The target is an ABM domain-containing protein from the fungal family Dacrymycetaceae. The site spans a helical surface and a neighbouring strand near the C-terminus, along with the first few residues of the chain, and the binder is a 119-residue nanobody.

Target sequence: MASNPSEIKGTSIHLIAQMTAKPGQAEAILKHLKNVQVNAHSDNEPGCNRYDVVRYEDHFAVIENYSTQGDVDIHMASEQFKAFAAEVESLTVPGTFILKFFGET

Starting nanobody: QVKLEESGGGLVQAGRSLRLSCAASEHFDRFLFIGWFRQAPGKERESVAVIFIKDGSTSYADSVKGRFTISRDNAKKTLYLQMNSLKPEDTAVYYCAALALDGEAQFSWGQGTQVTVSS

A model of the two together, with the target as the first chain:
């Protein structure tokens, strides 16, 4: 796996995000992730091919795909993503917020 | 592994100013964002100010807007927090933290620097 999308060459970019909510914070995380998803599925992110939010109890993952590195950059510059990123440490169990990048085989 | 080291904390009177520094072991272009967090006695750690590296945008906690300014010097790999008009409620351990895109994309944290604001 790669931890930086620029390490993926010549393919679409798959991203798996994972996190565990602090006690009582799961709904705040879900609200953030849904806001990011709405924007990712909109015309604001034409290169976002997949943004699926999945959950079991306090555990969340997001399954994502972007056509190019530039599309990942657009996603991570979105106001919704930045709002979430600014709160992620206060909402998630320390050490559980992880982003992993993969190329298509 | 990214290493972060804070400095500039101390005891300061309310209404005065203090500037924190954070030295990073890697160039900032390796980060999604870098910022300042703080933890006051008996409270959860909270975000204070962050810079998103790709577009340079900043975000501030409401409690510090207009008083604190985050900035960086890319050549020196140093992040700054200018804290003006300090209040006793700003008393906390201040941490520098970054989401580095090297290895697993997890937060890297400094050891913290104590800021104590007396009335």
């Amino acid at each position: 796996m790669a931890s930086n999308p620029s390490e993926i060459k010549g393919t679409s970019i798959h991203l798996i995000a994972q996190m565990t909510a602090k006690p009582g914070q799961a709904e705040a995380i879900l609200k953030h992730l849904k806001n990011v998803q709405v924007n990712a599925h909109s015309d604001n992110e034409p290169g976002c091919n997949r943004y699926d939010v999945v959950r079991y109890e306090d555990h969340f993952a997001v399954i994502e795909n972007y056509s190019t590195q530039g599309d990942v950059d657009i996603h991570m510059a979105s106001e919704q993503f930045k709002a979430f990123a600014a709160e992620v440490e206060s909402l998630t169990v320390p050490g559980t917020f992880i982003l992993k990048f993969f190329g298509e085989t | 592994q990214v290493k972060l080291e804070e400095s500039g904390g101390g005891l300061v009177q309310a209404g005065r100013s203090l500037r924190l520094s954070c030295a990073a072991s890697e160039h900032f272009d390796r980060f999604l964002f870098i910022g300042w967090f703080r933890q006051a006695p008996g409270k959860e750690r909270e975000s204070v100010a962050v810079i998103f590296i790709k577009d340079g945008s900043t975000s501030y906690a409401d409690s510090v807007k207009g008083r604190f300014t985050i900035s960086r010097d890319n050549a020196k790999k140093t992040l700054y927090l200018q804290m003006n008009s300090l209040k006793p409620e700003d008393t906390a351990v201040y941490y520098c933290a970054a989401l580095a895109l090297d290895g697993e994309a997890q937060f890297s944290w400094g050891q913290g620097t104590q800021v104590t604001v007396s009335s």

Residues are numbered sequentially along each chain, without an antibody scheme. All structures and binding outcomes here are computational estimates, and none has been measured.

In the starting model, CDR1 and CDR2 face the helical surface from target Asp73 to Ala85, framework residues gather around target Glu89, and CDR3 reaches the strand and the N-terminus. Each trial modifies the parent sequence, meaning the best design so far.

## Trial 1: Position 99

Changing Leu99 to Phe in CDR3 makes predicted binding much stronger. The leucine rests against target Phe97, whereas the phenylalanine reaches both Phe97 and the target's own Leu99, so the larger ring probably covers this hydrophobic patch more fully. Nearby, the backbone of binder Leu101 still hydrogen-bonds to target Asn4, though no longer to its backbone. Phe99 enters the parent sequence.

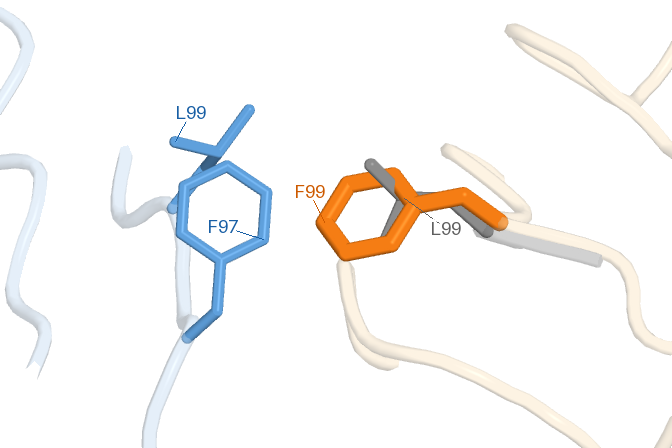
Leu99 to Phe beside target Phe97 and Leu99, with the old side chain gray, the new one orange and target residues blue. Here and below, any dashes link polar atoms that lie close in one sampled model; the text goes by what most predictions agree on, which may be fewer bonds.

## Trial 2: Positions 33 and 104

With Phe33 to Glu in CDR1 and Glu104 to Val in CDR3, predicted affinity decreases sharply. In the parent sequence, Phe33 lies on target Ala85 and the Glu104 backbone hydrogen-bonds to target Ser3. The variant cannot be placed reliably, so its contacts are unknown. A carboxylate against alanine is plausibly costly, but either substitution could be responsible, and neither is kept.

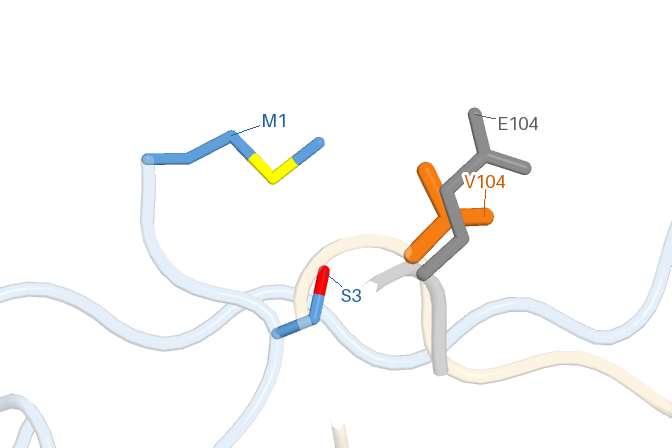
Glu104 to Val, overlaid on the parent's pose, with target Met1 and Ser3.

## Trial 3: Positions 33 and 55

Pairing Phe33 to Leu in CDR1 with Asp55 to Gln in CDR2 is predicted to diminish binding greatly. The pair shrinks the side chain over target Ala85 and removes the charge that forms a salt bridge with target Lys82. No dependable complex emerges, and the two effects cannot be separated. The parent sequence stands.

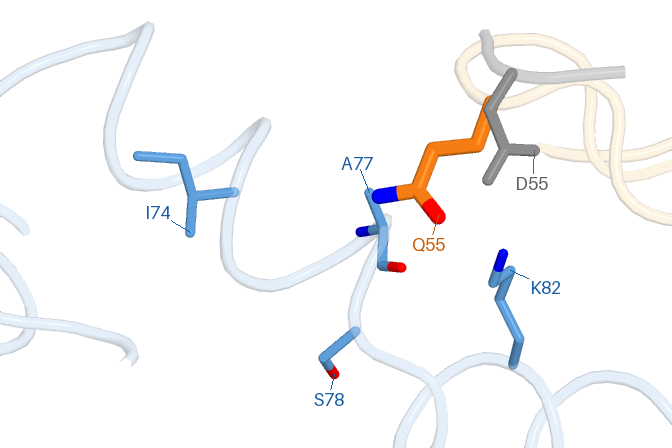
Asp55 to Gln, superimposed on the parent's pose, near target Ala77, Ser78 and Lys82.

## Trial 4: Position 32

The CDR1 substitution Leu32 to Glu gives much lower predicted affinity and is dropped. Leucine sits against target Met76 and Phe81, while glutamate retains only Met76. The hydrogen bond from binder Leu101 to target Asn4 also disappears. A charged group is probably a poor partner for these two nonpolar side chains, which offer it little in exchange for lost water.

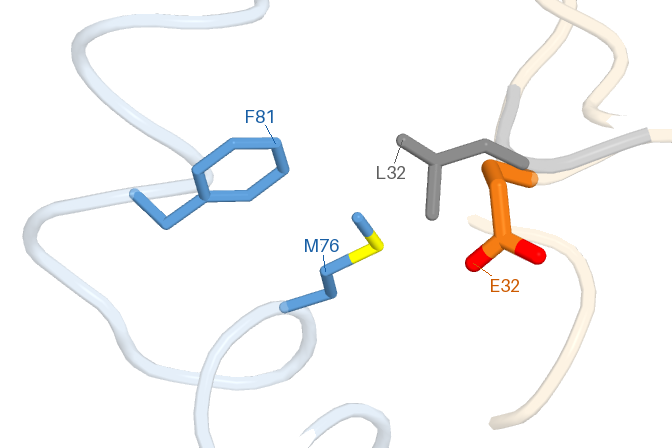
Leu32 to Glu with target Met76 and Phe81.

## Trial 5: Position 52

When CDR2 takes Phe52 to Arg, predicted binding is far weaker. The phenylalanine lies against target Lys82 and Ala85, and the arginine variant has no trustworthy placement. The likely cost is the loss of a flat, nonpolar face suited to alanine and the aliphatic part of lysine, perhaps compounded by repulsion between positive charges. Phe52 stays.

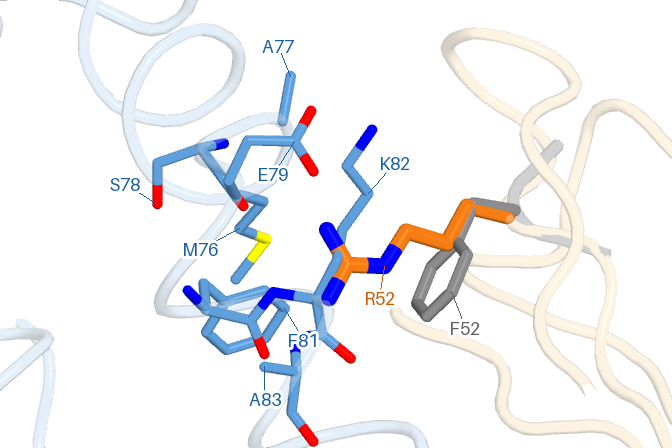
Phe52 to Arg, laid onto the parent's pose, with target residues including Met76, Phe81 and Lys82.

## Trial 6: Position 103

Gly103 to Ser in CDR3 leaves predicted affinity about the same. Both residues hydrogen-bond to target Ser3 through the backbone, an interaction that needs no particular side chain. The bond between binder Leu101 and target Asn4 is lost without evident cost, which suggests it was not the main problem in trial 4. The parent sequence keeps glycine.

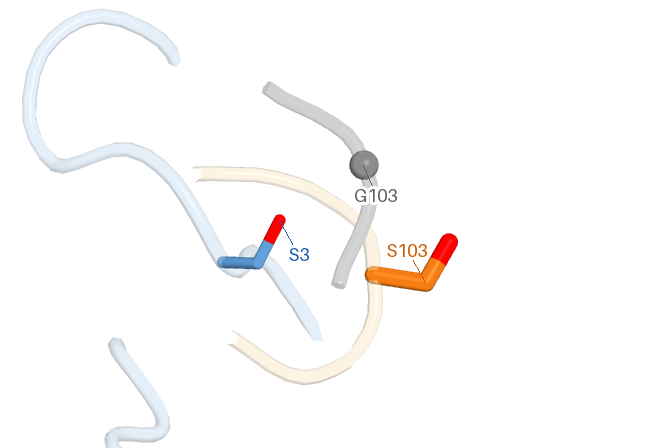
Gly103 to Ser next to target Ser3.

## Trial 7: Positions 33 and 99

Combining Phe33 to Trp in CDR1 with Phe99 to Leu in CDR3 makes predicted binding much weaker. The second substitution undoes trial 1, giving up the ring that spans target Phe97 and Leu99, and that probably explains some of the loss. Tryptophan may also be too bulky over target Ala85, but there is no reliable model of this complex to check. Both are discarded.

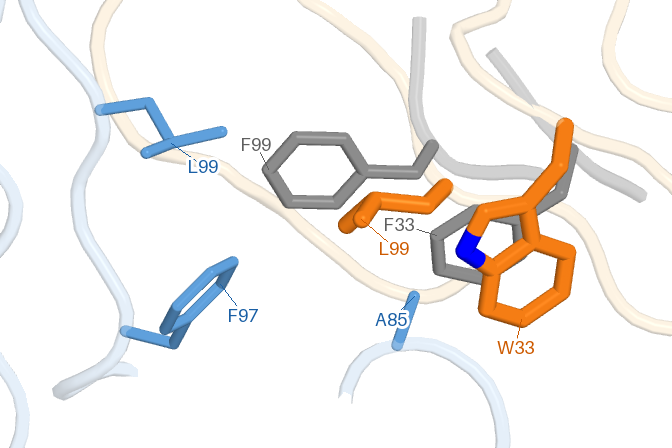
Phe99 to Leu and Phe33 to Trp, with target Ala85, Phe97 and Leu99.

## Trial 8: Position 101

After Leu101 to Trp in CDR3, predicted binding is essentially unchanged. Leucine contacts target Asn4 and Phe101. Tryptophan keeps both and adds target Pro5, but loses the backbone hydrogen bond to Asn4. There appears to be room for a large ring here without any net reward, and the substitution is not adopted.

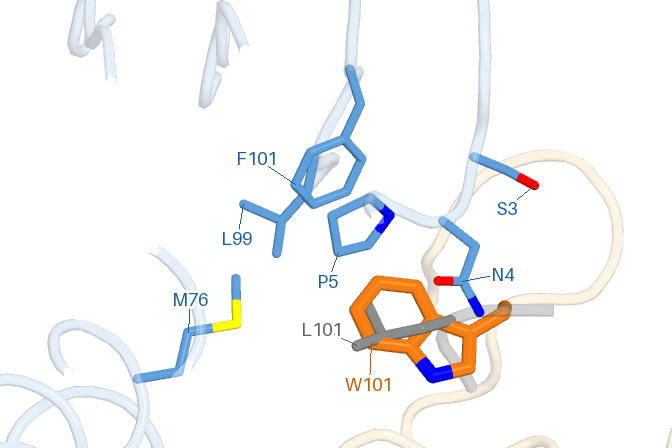
Leu101 to Trp among target residues including Asn4, Pro5 and Phe101.

## Trial 9: Position 102

Asp102 to Arg, a charge reversal in CDR3, is predicted to boost binding. The contacts do not explain why: aspartate only grazes target Asn4, arginine only grazes target Ser3, and binder Leu101 loses its hydrogen bond to Asn4. Since the target has more acidic than basic residues, longer-range electrostatics is one possibility. Arg102 joins Phe99 in the parent sequence.

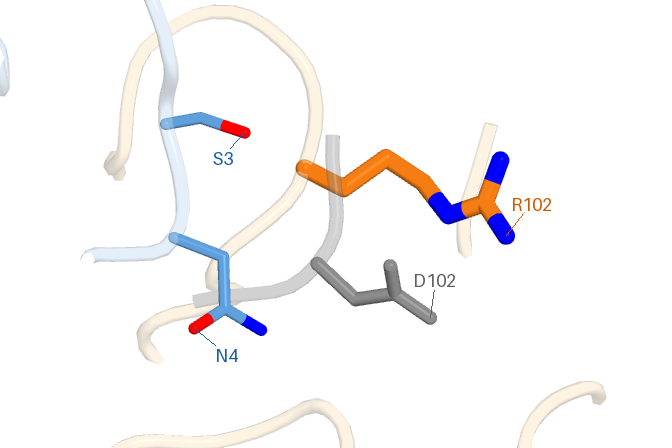
Asp102 to Arg near target Ser3 and Asn4.

## Trial 10: Positions 32 and 101

With Leu32 to Met in CDR1 and Leu101 to Phe in CDR3, predicted affinity is lower. Methionine keeps target Met76 and Phe81 and adds target Leu99, while phenylalanine extends from target Asn4 to Pro5 and Phe101. Both touch more of the target, so the contacts do not account for the decline, and it cannot be assigned to either one. Neither is carried forward.

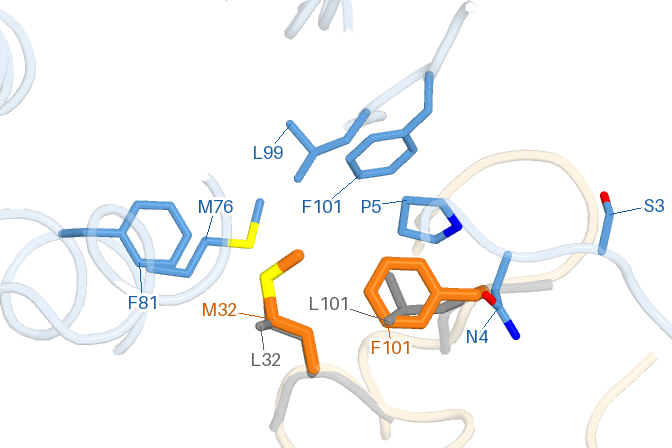
Leu101 to Phe and Leu32 to Met, with target Asn4, Pro5, Met76, Phe81, Leu99 and Phe101.

## Trial 11: Positions 102 and 107

Two CDR3 substitutions, Arg102 to Ser and Phe107 to Ile, bring a large decrease in predicted affinity. Phe107 leans on target Val88 and Glu89, whereas isoleucine scarcely reaches Val88, and the salt bridge from framework Arg45 to target Glu89 is lost too. Ser102, like the arginine, makes only a glancing contact with the target's N-terminal region. Disruption around Glu89 is the more visible explanation, although giving up Arg102 may contribute. The pair is rejected.

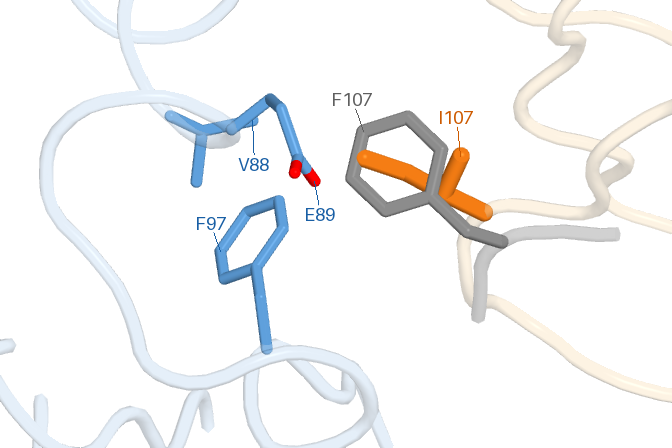
Phe107 to Ile with target Val88, Glu89 and Phe97.

## Trial 12: Position 52

Phe52 to Arg comes up again, now in the presence of Arg102, and predicted binding is once more far weaker. The CDR2 ring that covers target Lys82 and Ala85 is gone, and no convincing arrangement results. The gain from trial 9 evidently cannot compensate, so the parent sequence is unchanged.

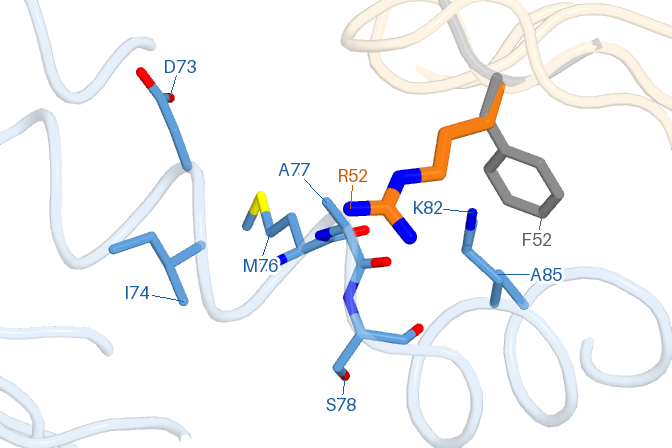
Phe52 to Arg, overlaid on the parent's pose, with target residues including Asp73, Lys82 and Ala85.

## Trial 13: Position 52

Phe52 to Glu puts the opposite charge at the same CDR2 position, and predicted affinity decreases steeply. Glutamate could in principle pair with target Lys82, yet the variant finds no reliable placement and is set aside. Since both charges fare badly, loss of the phenylalanine's packing against Lys82 and Ala85 is a better explanation than repulsion alone.

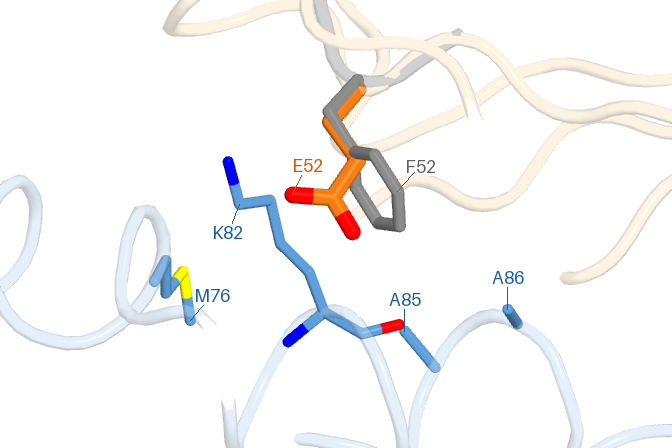
Phe52 to Glu, superimposed on the parent's pose, with target Met76, Lys82, Ala85 and Ala86.

## Trial 14: Position 55

In CDR2, Asp55 to Asn is predicted to diminish binding severely. Aspartate forms a salt bridge with target Lys82, while asparagine merely brushes target Ala77. Because the two side chains are almost the same size and shape, this comparison points quite directly to the negative charge as what matters. It also suggests that Gln55 contributed to the loss in trial 3. Asp55 is retained.

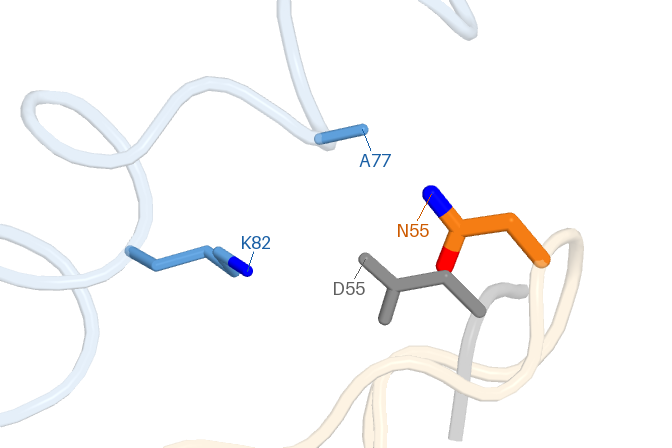
Asp55 to Asn with target Ala77 and Lys82.

## Trial 15: Positions 52 and 55

For Phe52 to Trp together with Asp55 to Ile, both in CDR2, predicted affinity is far lower. Both original residues engage target Lys82, one by packing and one by charge, and the variant's binding geometry is uncertain. Losing the salt bridge could be enough, given trial 14, so whether tryptophan alone would fit remains open. Neither substitution is kept.

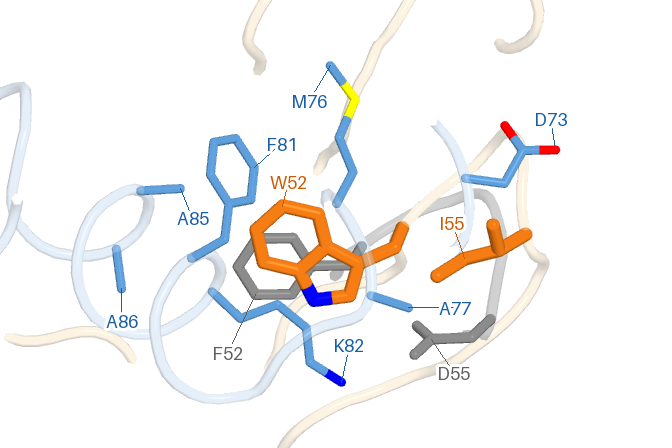
Phe52 to Trp and Asp55 to Ile, with target residues including Ala77, Lys82 and Ala85.

## Trial 16: Positions 103 and 104

When CDR3 receives Gly103 to Gln and Glu104 to Gln, predicted affinity increases. Glycine only skims target Ala2 and Ser3, but Gln103 makes backbone-to-backbone hydrogen bonds with target Ser3 and Phe101, and its side chain also bonds to the Phe101 backbone. Gln104 stays against target Ile98 and Lys100, giving up the glutamate's salt bridge to Lys100 and its contact with target Met1. Binder Ala105 also loses its packing against target Leu99. The new hydrogen bonds plausibly outweigh these losses, although neither substitution is tested alone. Both are carried forward.

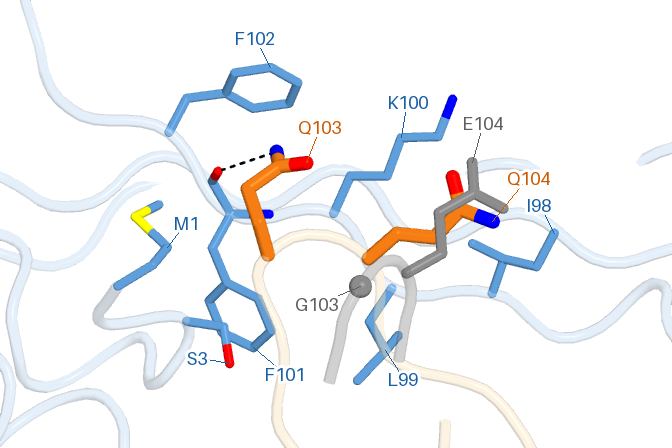
Gly103 to Gln and Glu104 to Gln, with target residues including Ser3, Ile98, Lys100 and Phe101.

## The resulting design

The best design carries Leu99 to Phe, Asp102 to Arg, Gly103 to Gln and Glu104 to Gln, all in CDR3. Its predicted binding is much stronger than that of the starting nanobody, and its interface is modelled with confidence.

Final sequence: QVKLEESGGGLVQAGRSLRLSCAASEHFDRFLFIGWFRQAPGKERESVAVIFIKDGSTSYADSVKGRFTISRDNAKKTLYLQMNSLKPEDTAVYYCAAFALRQQAQFSWGQGTQVTVSS

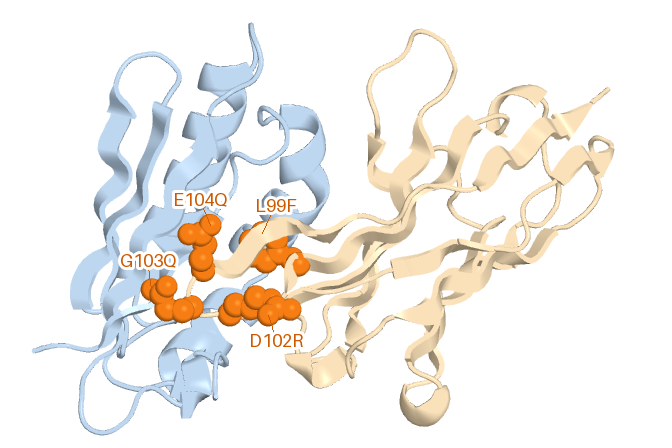
The whole final complex, with the target pale blue, the binder pale orange and the side chains that differ from the start as orange spheres.

On the helical surface, the predictions favor nonpolar packing beside a well-placed negative charge: binder Leu32 against target Met76 and Phe81, Phe52 against target Lys82 and Ala85, and Asp55 paired with that same lysine. Binder Phe33 over target Ala85 and Phe107 over target Val88 also look worth keeping, though they are only ever changed alongside other residues. The modelled salt bridges from binder Glu44, Arg45 and Lys54 to target Lys22, Glu89 and Asp73, respectively, are present at both start and finish, but no trial substitutes those residues.

Along the strand, the predictions favor phenylalanine at binder position 99 to cover target Phe97 and Leu99, and the glutamine pair at 103 and 104, with CDR3 hydrogen-bonding to the target backbone. Arginine is preferred to aspartate at 102, for reasons the contacts leave unclear. The changes to avoid in the binder are a charge of either sign at 52, an acid at 32 and a neutral replacement for Asp55. Extra bulk at 101 touches more of the target but brings no predicted gain in the variants tried.